The target is ribosomal RNA small subunit methyltransferase D from Gammaproteobacteria.

Target sequence: MVNKKSYSRAGQKNSLRIIAGTLRGSRLAFASAEGLRPTGDRARETLFNWLAAELPGARCVDLFAGSGALSIEALSRGAASATAVELNGEATALLRQEARRLNAAGISVDRADVMAWLQSRPAAARAQFDIAFIDPPFGEQLHEEVCTALEASALLVDGAAIYIESRWLDPQLALPQSWSLHRERKLGEVRCALYYRDSNNSAKQF

Starting nanobody (VHH), numbered sequentially along the chain: QVQLVESGGGLVQVGGSLRLSCVVSGSVPYRGRMGWYRQAPGKRREMVADIFRGDRKTYAGSVKGRFTISRDNAKKTSYLQMNNVKPEDTGVYYCRLRSVDDYWGQGTQVTVSS

Predicted structure:
């Protein structure tokens, strides 16, 4: 889904639309790296159709927020909150500005490295999130380390939904045993996958 | 201070129906996974049904198609509708809430008579 055409920050070319919900049709500006784009409309539409029953009142975490597209879409569709983690200072500053402009009151934007962020969580943060989005930059081989750390952090409720975006041609990910694949779809070169966290699946014996 | 209270147990004839309720009270977030478990005399407690946030449901194979789990979030209540009951459904039924901590009710007896 990567489009080679570059966009400048100066125009509306560096924006994406919110697809549905209370912010439907609004544009979200984002910081661009040349030749890189946030999650495309089709992937977001697919993901949020999958999550339709999960989203009302959900507490979401977006571990590689980038533009914040997934966080803002989740809030637009009825999530109670979204915690957006993003390492890039320019991206976090713009997302905070855009969240204020869009009146997206349920967002929290944390400028941080995701591994450090996960390790710094206070014990009171256990079972804090109902939905996790995991969309690291392709080619950095971060998926398995982050997924292992997220499970170890105890931040996810039992039954949490976990979205993972990866390259279709990348090797199969080694994920925590409690995470069961529920949905998967190829969109161009991207694999969109939804898992549920279910401790009973890995320990079923009678 | 947190309490899970089951009700609706009792005697039911083979092939009959019964509805169990579980009310959660106290200062606990009513989020995550609600479940029903059962224990027959001399046997281990076994999962019967679970319901997750978003209404996704899972069932033990022995009850699939006969039992239905549901919930009412406003009342902090889960339900187990037991249809077409069999003698092997006899036991103490416990509700379970998995939130930050793992909470169990005290149990309600279901006895299926022939």

All structures and binding effects described here are computed predictions, not measurements.

The predicted effect of R98->T on binding is strongly detrimental. In the starting design, which serves as the reference until a variant improves on it, this CDR3 arginine forms a salt bridge with target D158 and a hydrogen bond with target N200. Threonine is short, uncharged and branched next to the backbone. The variant has no reliable placement on the target, so it is unclear whether the missing arginine or the shape of threonine is responsible.

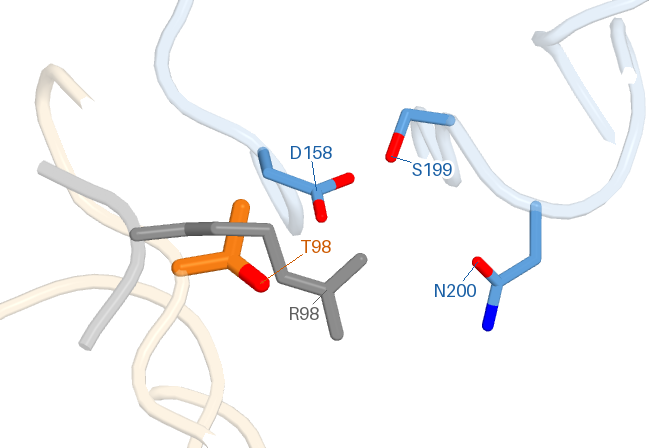
R98->T near target D158, S199 and N200, with the old side chain in gray, the new one in orange and target residues in blue. The close-ups each come from a single predicted structure, whose polar contacts are dashed; the discussion ignores those that don't recur across predictions.

The modelled interface after G54->D is plausibly far less stable. G54, in CDR2, only grazes target A53 and E54. Aspartate adds bulk and a negative charge beside that glutamate, and either could be unwelcome, but there is no dependable model of the variant complex to check.

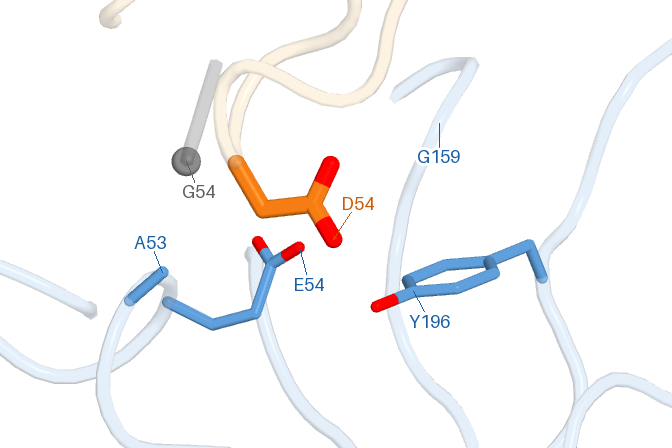
G54->D laid onto the reference pose, with target A53, E54, G159 and Y196.

Swapped into the reference, R56->S is predicted to impair binding severely. The long side chain of this CDR2 arginine rests against target Y196. Serine is probably too short to reach the ring, and the variant settles into no clear binding mode.

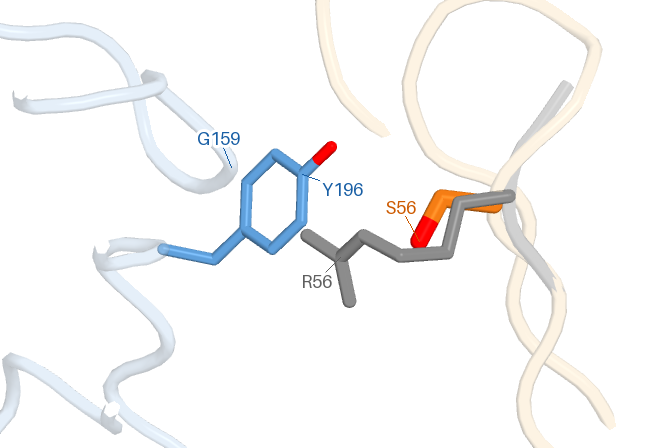
R56->S superimposed on the reference pose, with target G159 and Y196.

In the presence of G54->P, predicted binding appears greatly diminished. The glycine's light contact with target A53 and E54 gives way to an uncertain complex. Proline carries no charge, so repulsion cannot explain both this result and that of aspartate. A shared explanation is that the loop needs the small size or backbone freedom of glycine.

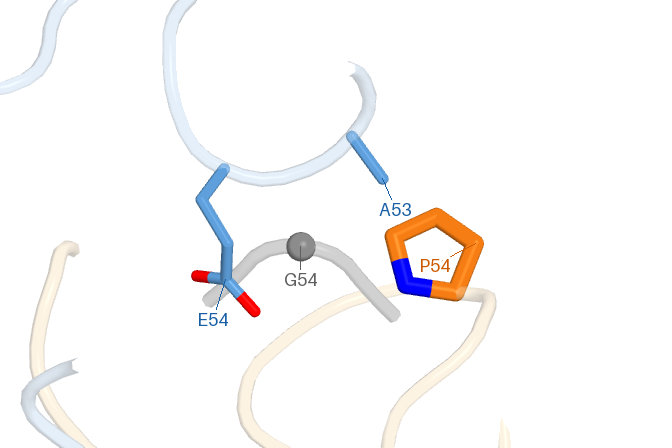
G54->P laid onto the reference pose, beside target A53 and E54.

Predicted consequence of R98->L: much weaker binding. Leucine keeps some of the arginine's hydrocarbon bulk but offers nothing polar to target D158 or N200, and no trustworthy pose emerges. A branched, greasy side chain may be a poor match for this polar patch.

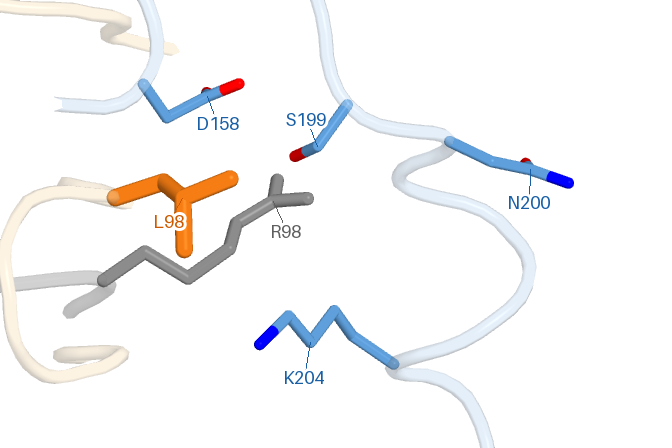
R98->L with target D158, S199, N200 and K204.

The computed effect of D101->H on binding is detrimental. D101, in CDR3, forms a salt bridge with target R126, whereas histidine makes no lasting contact with the target. Removing the negative partner of that arginine is the likely cost.

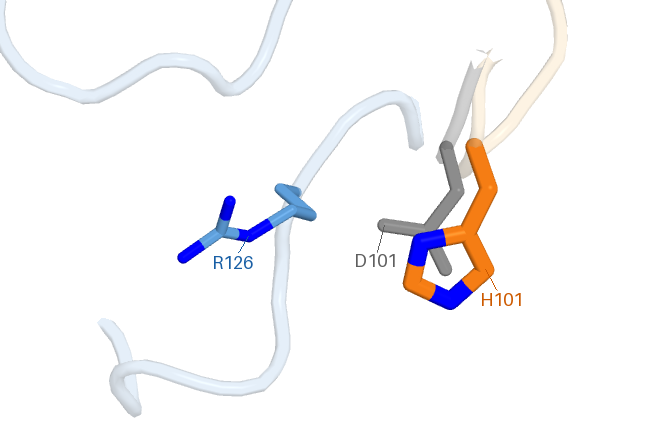
D101->H beside target R126.

After V100->W, the predicted interface is plausibly much less stable. This CDR3 valine only brushes target R126 and A127. The large indole of tryptophan may need more room than the site offers, although the variant's position on the target is too uncertain to show a clash.

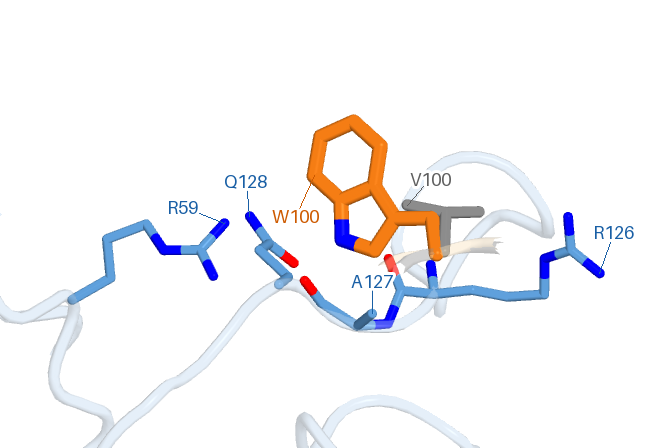
V100->W overlaid on the reference pose, with target R59, R126, A127 and Q128.

Swapped into the reference, R31->L is predicted to boost binding. R31, in CDR1, hydrogen-bonds to the backbone of target G57 and forms a salt bridge with target D130, but it also lies against target R59, bringing like charges together. Leucine has no persistent target contact, while the neighboring binder residue Y30 now packs against target V157.

Relief of the repulsion, together with the new tyrosine packing, plausibly outweighs the lost polar bonds. A salt bridge therefore has to be judged along with the other charges around it. This variant becomes the reference.

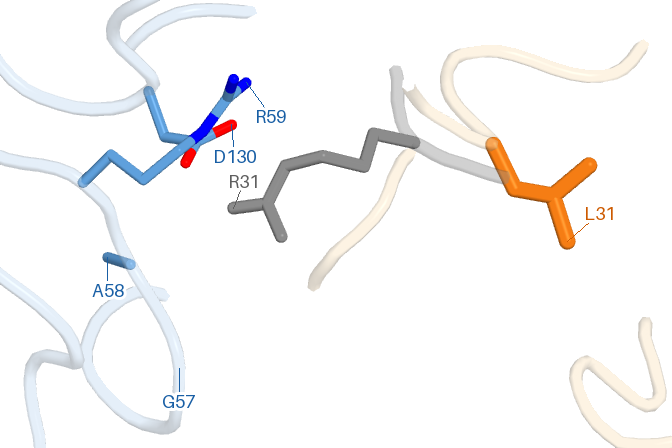
R31->L with target G57, A58, R59 and D130.

With G54->S present, modelled binding appears sharply diminished, and the reference keeps its glycine. Where glycine sits lightly against target A53 and E54, even a small, neutral side chain leaves the complex poorly defined. Taken with aspartate and proline, this suggests that the position has no spare room or needs a backbone conformation that favors glycine.

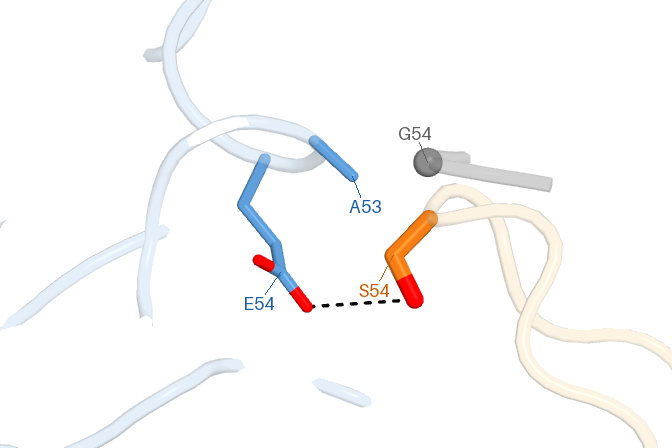
G54->S beside target A53 and E54.

Expected consequence of R98->S: strengthened binding. In the reference, R98 has a salt bridge with target D158 and hydrogen bonds with target S199 and N200. Serine scarcely reaches D158, but binder R33, D50 and R96 each gain a hydrogen bond to target N200, while R33 loses its packing against target D158.

A small polar residue may let the neighboring side chains close around N200. Arginine is thus not essential here, and the branching of threonine and leucine may have been their drawback. Those substitutions were made before R31->L, however, so the comparison is not a clean one. The reference now carries R31->L/R98->S.

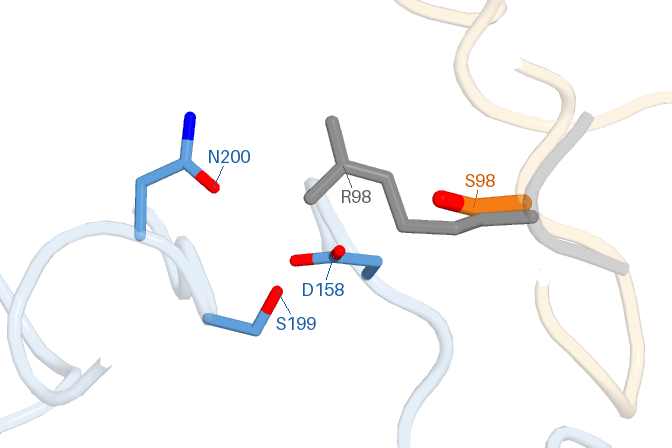
R98->S with target D158, S199 and N200.

The predicted effect of Y30->S on binding is detrimental. The CDR1 tyrosine lies against target A127 and V157, while serine only skims target R59 and V157. Contacts also shift elsewhere: binder R33 and S98 gain contacts with target D158, binder F52 loses its packing there, and binder R33 and D50 lose their hydrogen bonds to target N200. The ring probably both covers a hydrophobic patch and helps seat the rest of the binder.

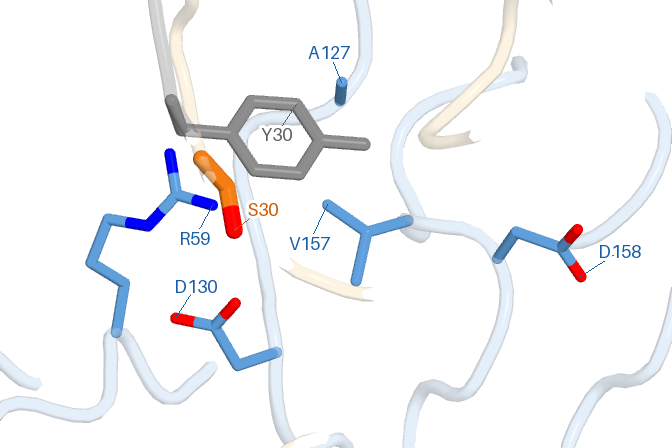
Y30->S with target R59, A127, D130, V157 and D158.

The modelled interface after V100->P is plausibly about as stable as before. Proline packs against target A127, where valine makes only glancing contact with target R126 and A127. Binder R33 gains packing on target D158 and trades its hydrogen bond with target N200 for one with S199. These changes seem to cancel, and the substitution is not carried forward.

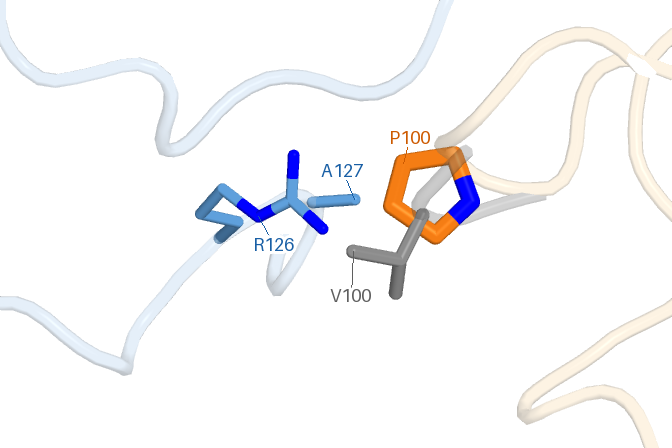
V100->P beside target R126 and A127.

Introduced into the reference, R33->N is expected to impair binding greatly. R33, in CDR1, forms salt bridges with target D158 and D198 and a hydrogen bond with target N200. Asparagine manages only a hydrogen bond to the D158 backbone. Binder Y30 also loses target A127 and binder R96 loses target N200, although binder R53 gains packing against target E54. Leaving the aspartates without their positive partner is probably the main cost.

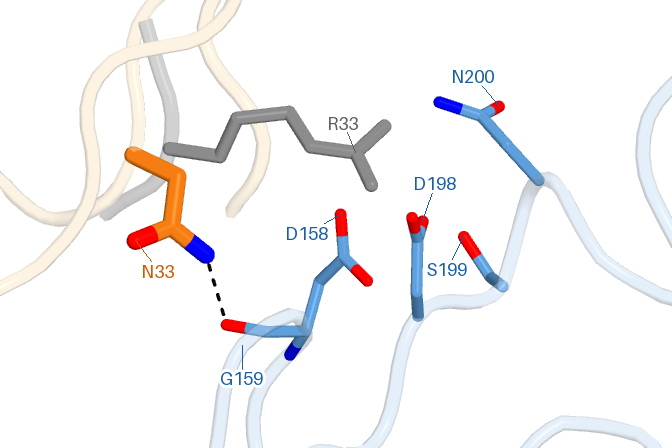
R33->N with target D158, G159, D198, S199 and N200.

In the presence of R33->Y, computed binding appears much diminished. Tyrosine is large and can form hydrogen bonds, but it cannot replace the salt bridges to target D158 and D198. No convincing complex is obtained, which suggests that size and polarity are not enough here.

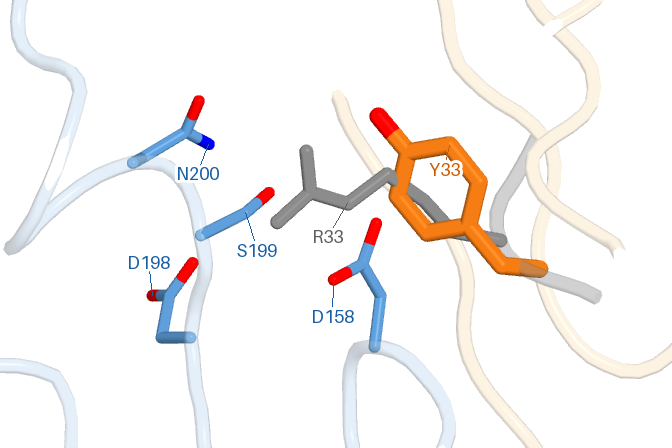
R33->Y with target D158, D198, S199 and N200.

Predicted consequence of R33->K: greatly weakened binding. Lysine packs against target D158 and keeps that salt bridge, but the links to target D198 and N200 disappear. Binder Y30 exchanges its contact with target A127 for contacts with target R59 and D130. Binder R56 loses a salt bridge with target E54, and binder R96 its hydrogen bond to target N200. Charge alone seems insufficient, probably because the broad guanidinium group of arginine can engage several partners at once.

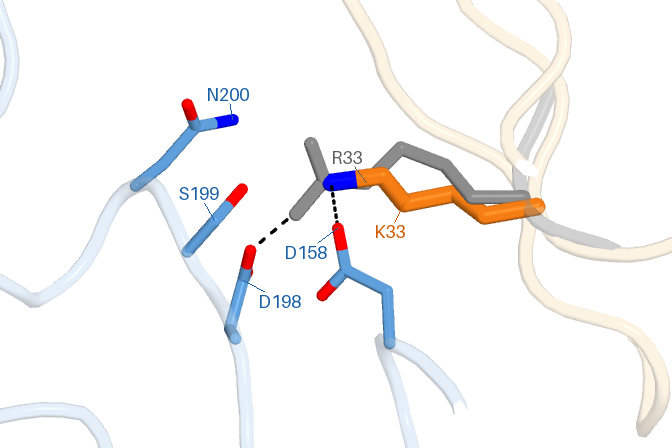
R33->K with target D158, D198, S199 and N200.

The expected effect of R56->K on binding is strongly detrimental. In the current reference, R56 pairs with target E54, hydrogen-bonds to the backbone of target G159 and rests on target Y196. Lysine preserves the charge, yet the variant cannot be placed with any certainty. Since serine also fares badly, the site probably depends on the reach and flat, hydrogen-bonding tip of arginine.

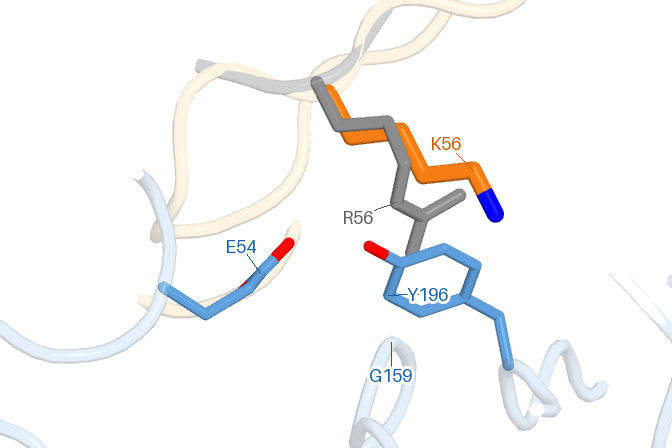
R56->K laid onto the reference pose, with target E54, G159 and Y196.

The computed interface after R53->G is plausibly far less stable. R53, in CDR2, donates hydrogen bonds to the backbone of target E54 and P56, packs against target A58 and D130, and forms a salt bridge with D130. Glycine has no side chain to do this work and may also loosen the loop. The variant has no well-defined bound pose.

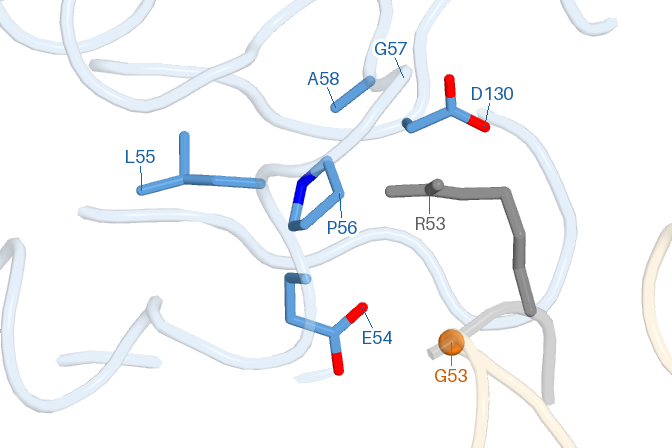
R53->G superimposed on the reference pose, with target E54, P56, A58 and D130.

Swapped into the reference, R53->S is predicted to impair binding severely. Serine has a hydroxyl, but it is probably too short to span from the backbone of target E54 and P56 to target D130, and it has no charge to pair with the aspartate. The complex is again unresolved, consistent with both substitutions at this position suffering from the loss of the arginine side chain.

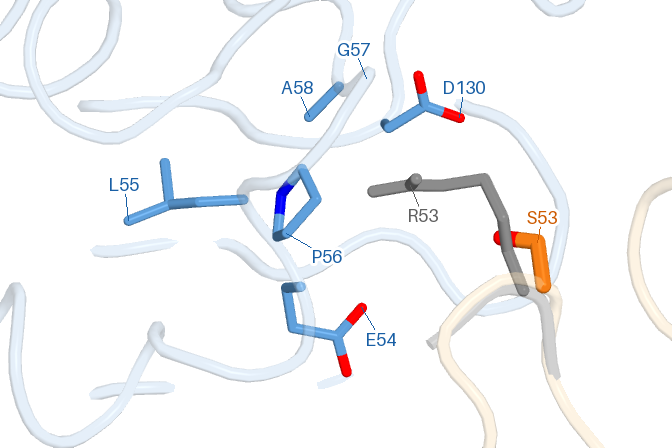
R53->S overlaid on the reference pose, with target E54, P56, A58 and D130.

The best design overall is R31->L/R98->S, which is predicted to bind far better than the starting nanobody and has a confidently modelled interface.

Final sequence: QVQLVESGGGLVQVGGSLRLSCVVSGSVPYLGRMGWYRQAPGKRREMVADIFRGDRKTYAGSVKGRFTISRDNAKKTSYLQMNNVKPEDTGVYYCRLSSVDDYWGQGTQVTVSS

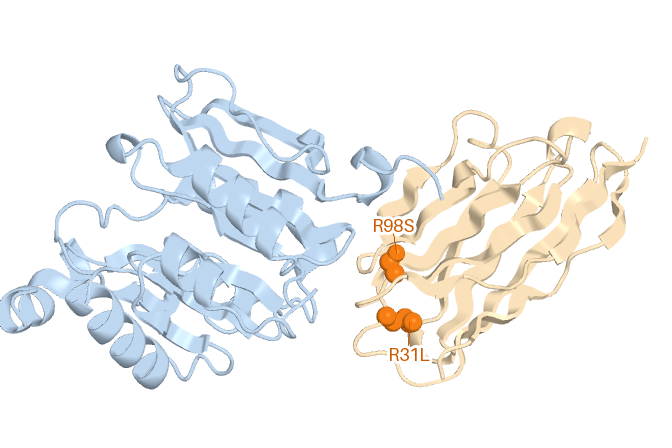
The whole final complex, with the target in pale blue, the binder in pale orange and the side chains changed by R31->L/R98->S as orange spheres.

The predictions favor a binder whose interface is carried by arginines at 33, 53 and 56, each combining a salt bridge with other contacts. R33 engages target D158, D198 and N200. R53 links target D130 to the backbone of target E54 and P56, and R56 spans target E54, G159 and Y196. Every replacement tried at these positions is heavily penalized, including lysine at 33 and 56.

Around them, the models favor aromatic packing from binder Y30 on target A127 and V157, and a small serine at 98, with target N200 hydrogen-bonded by binder R33, Y37, D50 and R96. Binder F52 covers target D158 and G159, and the framework residues Y37, R45 and W104 pack against target F206, although no variant tests these residues. Position 31 does better with neutral leucine than with arginine, and position 100 accepts valine or proline. Aspartate is preferred to histidine at 101, though its salt bridge is not among the final design's contacts.

The predictions argue against a positive charge at binder position 31 beside target R59, against replacing binder G54, and against shrinking Y30 to serine. At least in the starting design, they also disfavor bulky tryptophan at 100 and threonine or leucine at 98.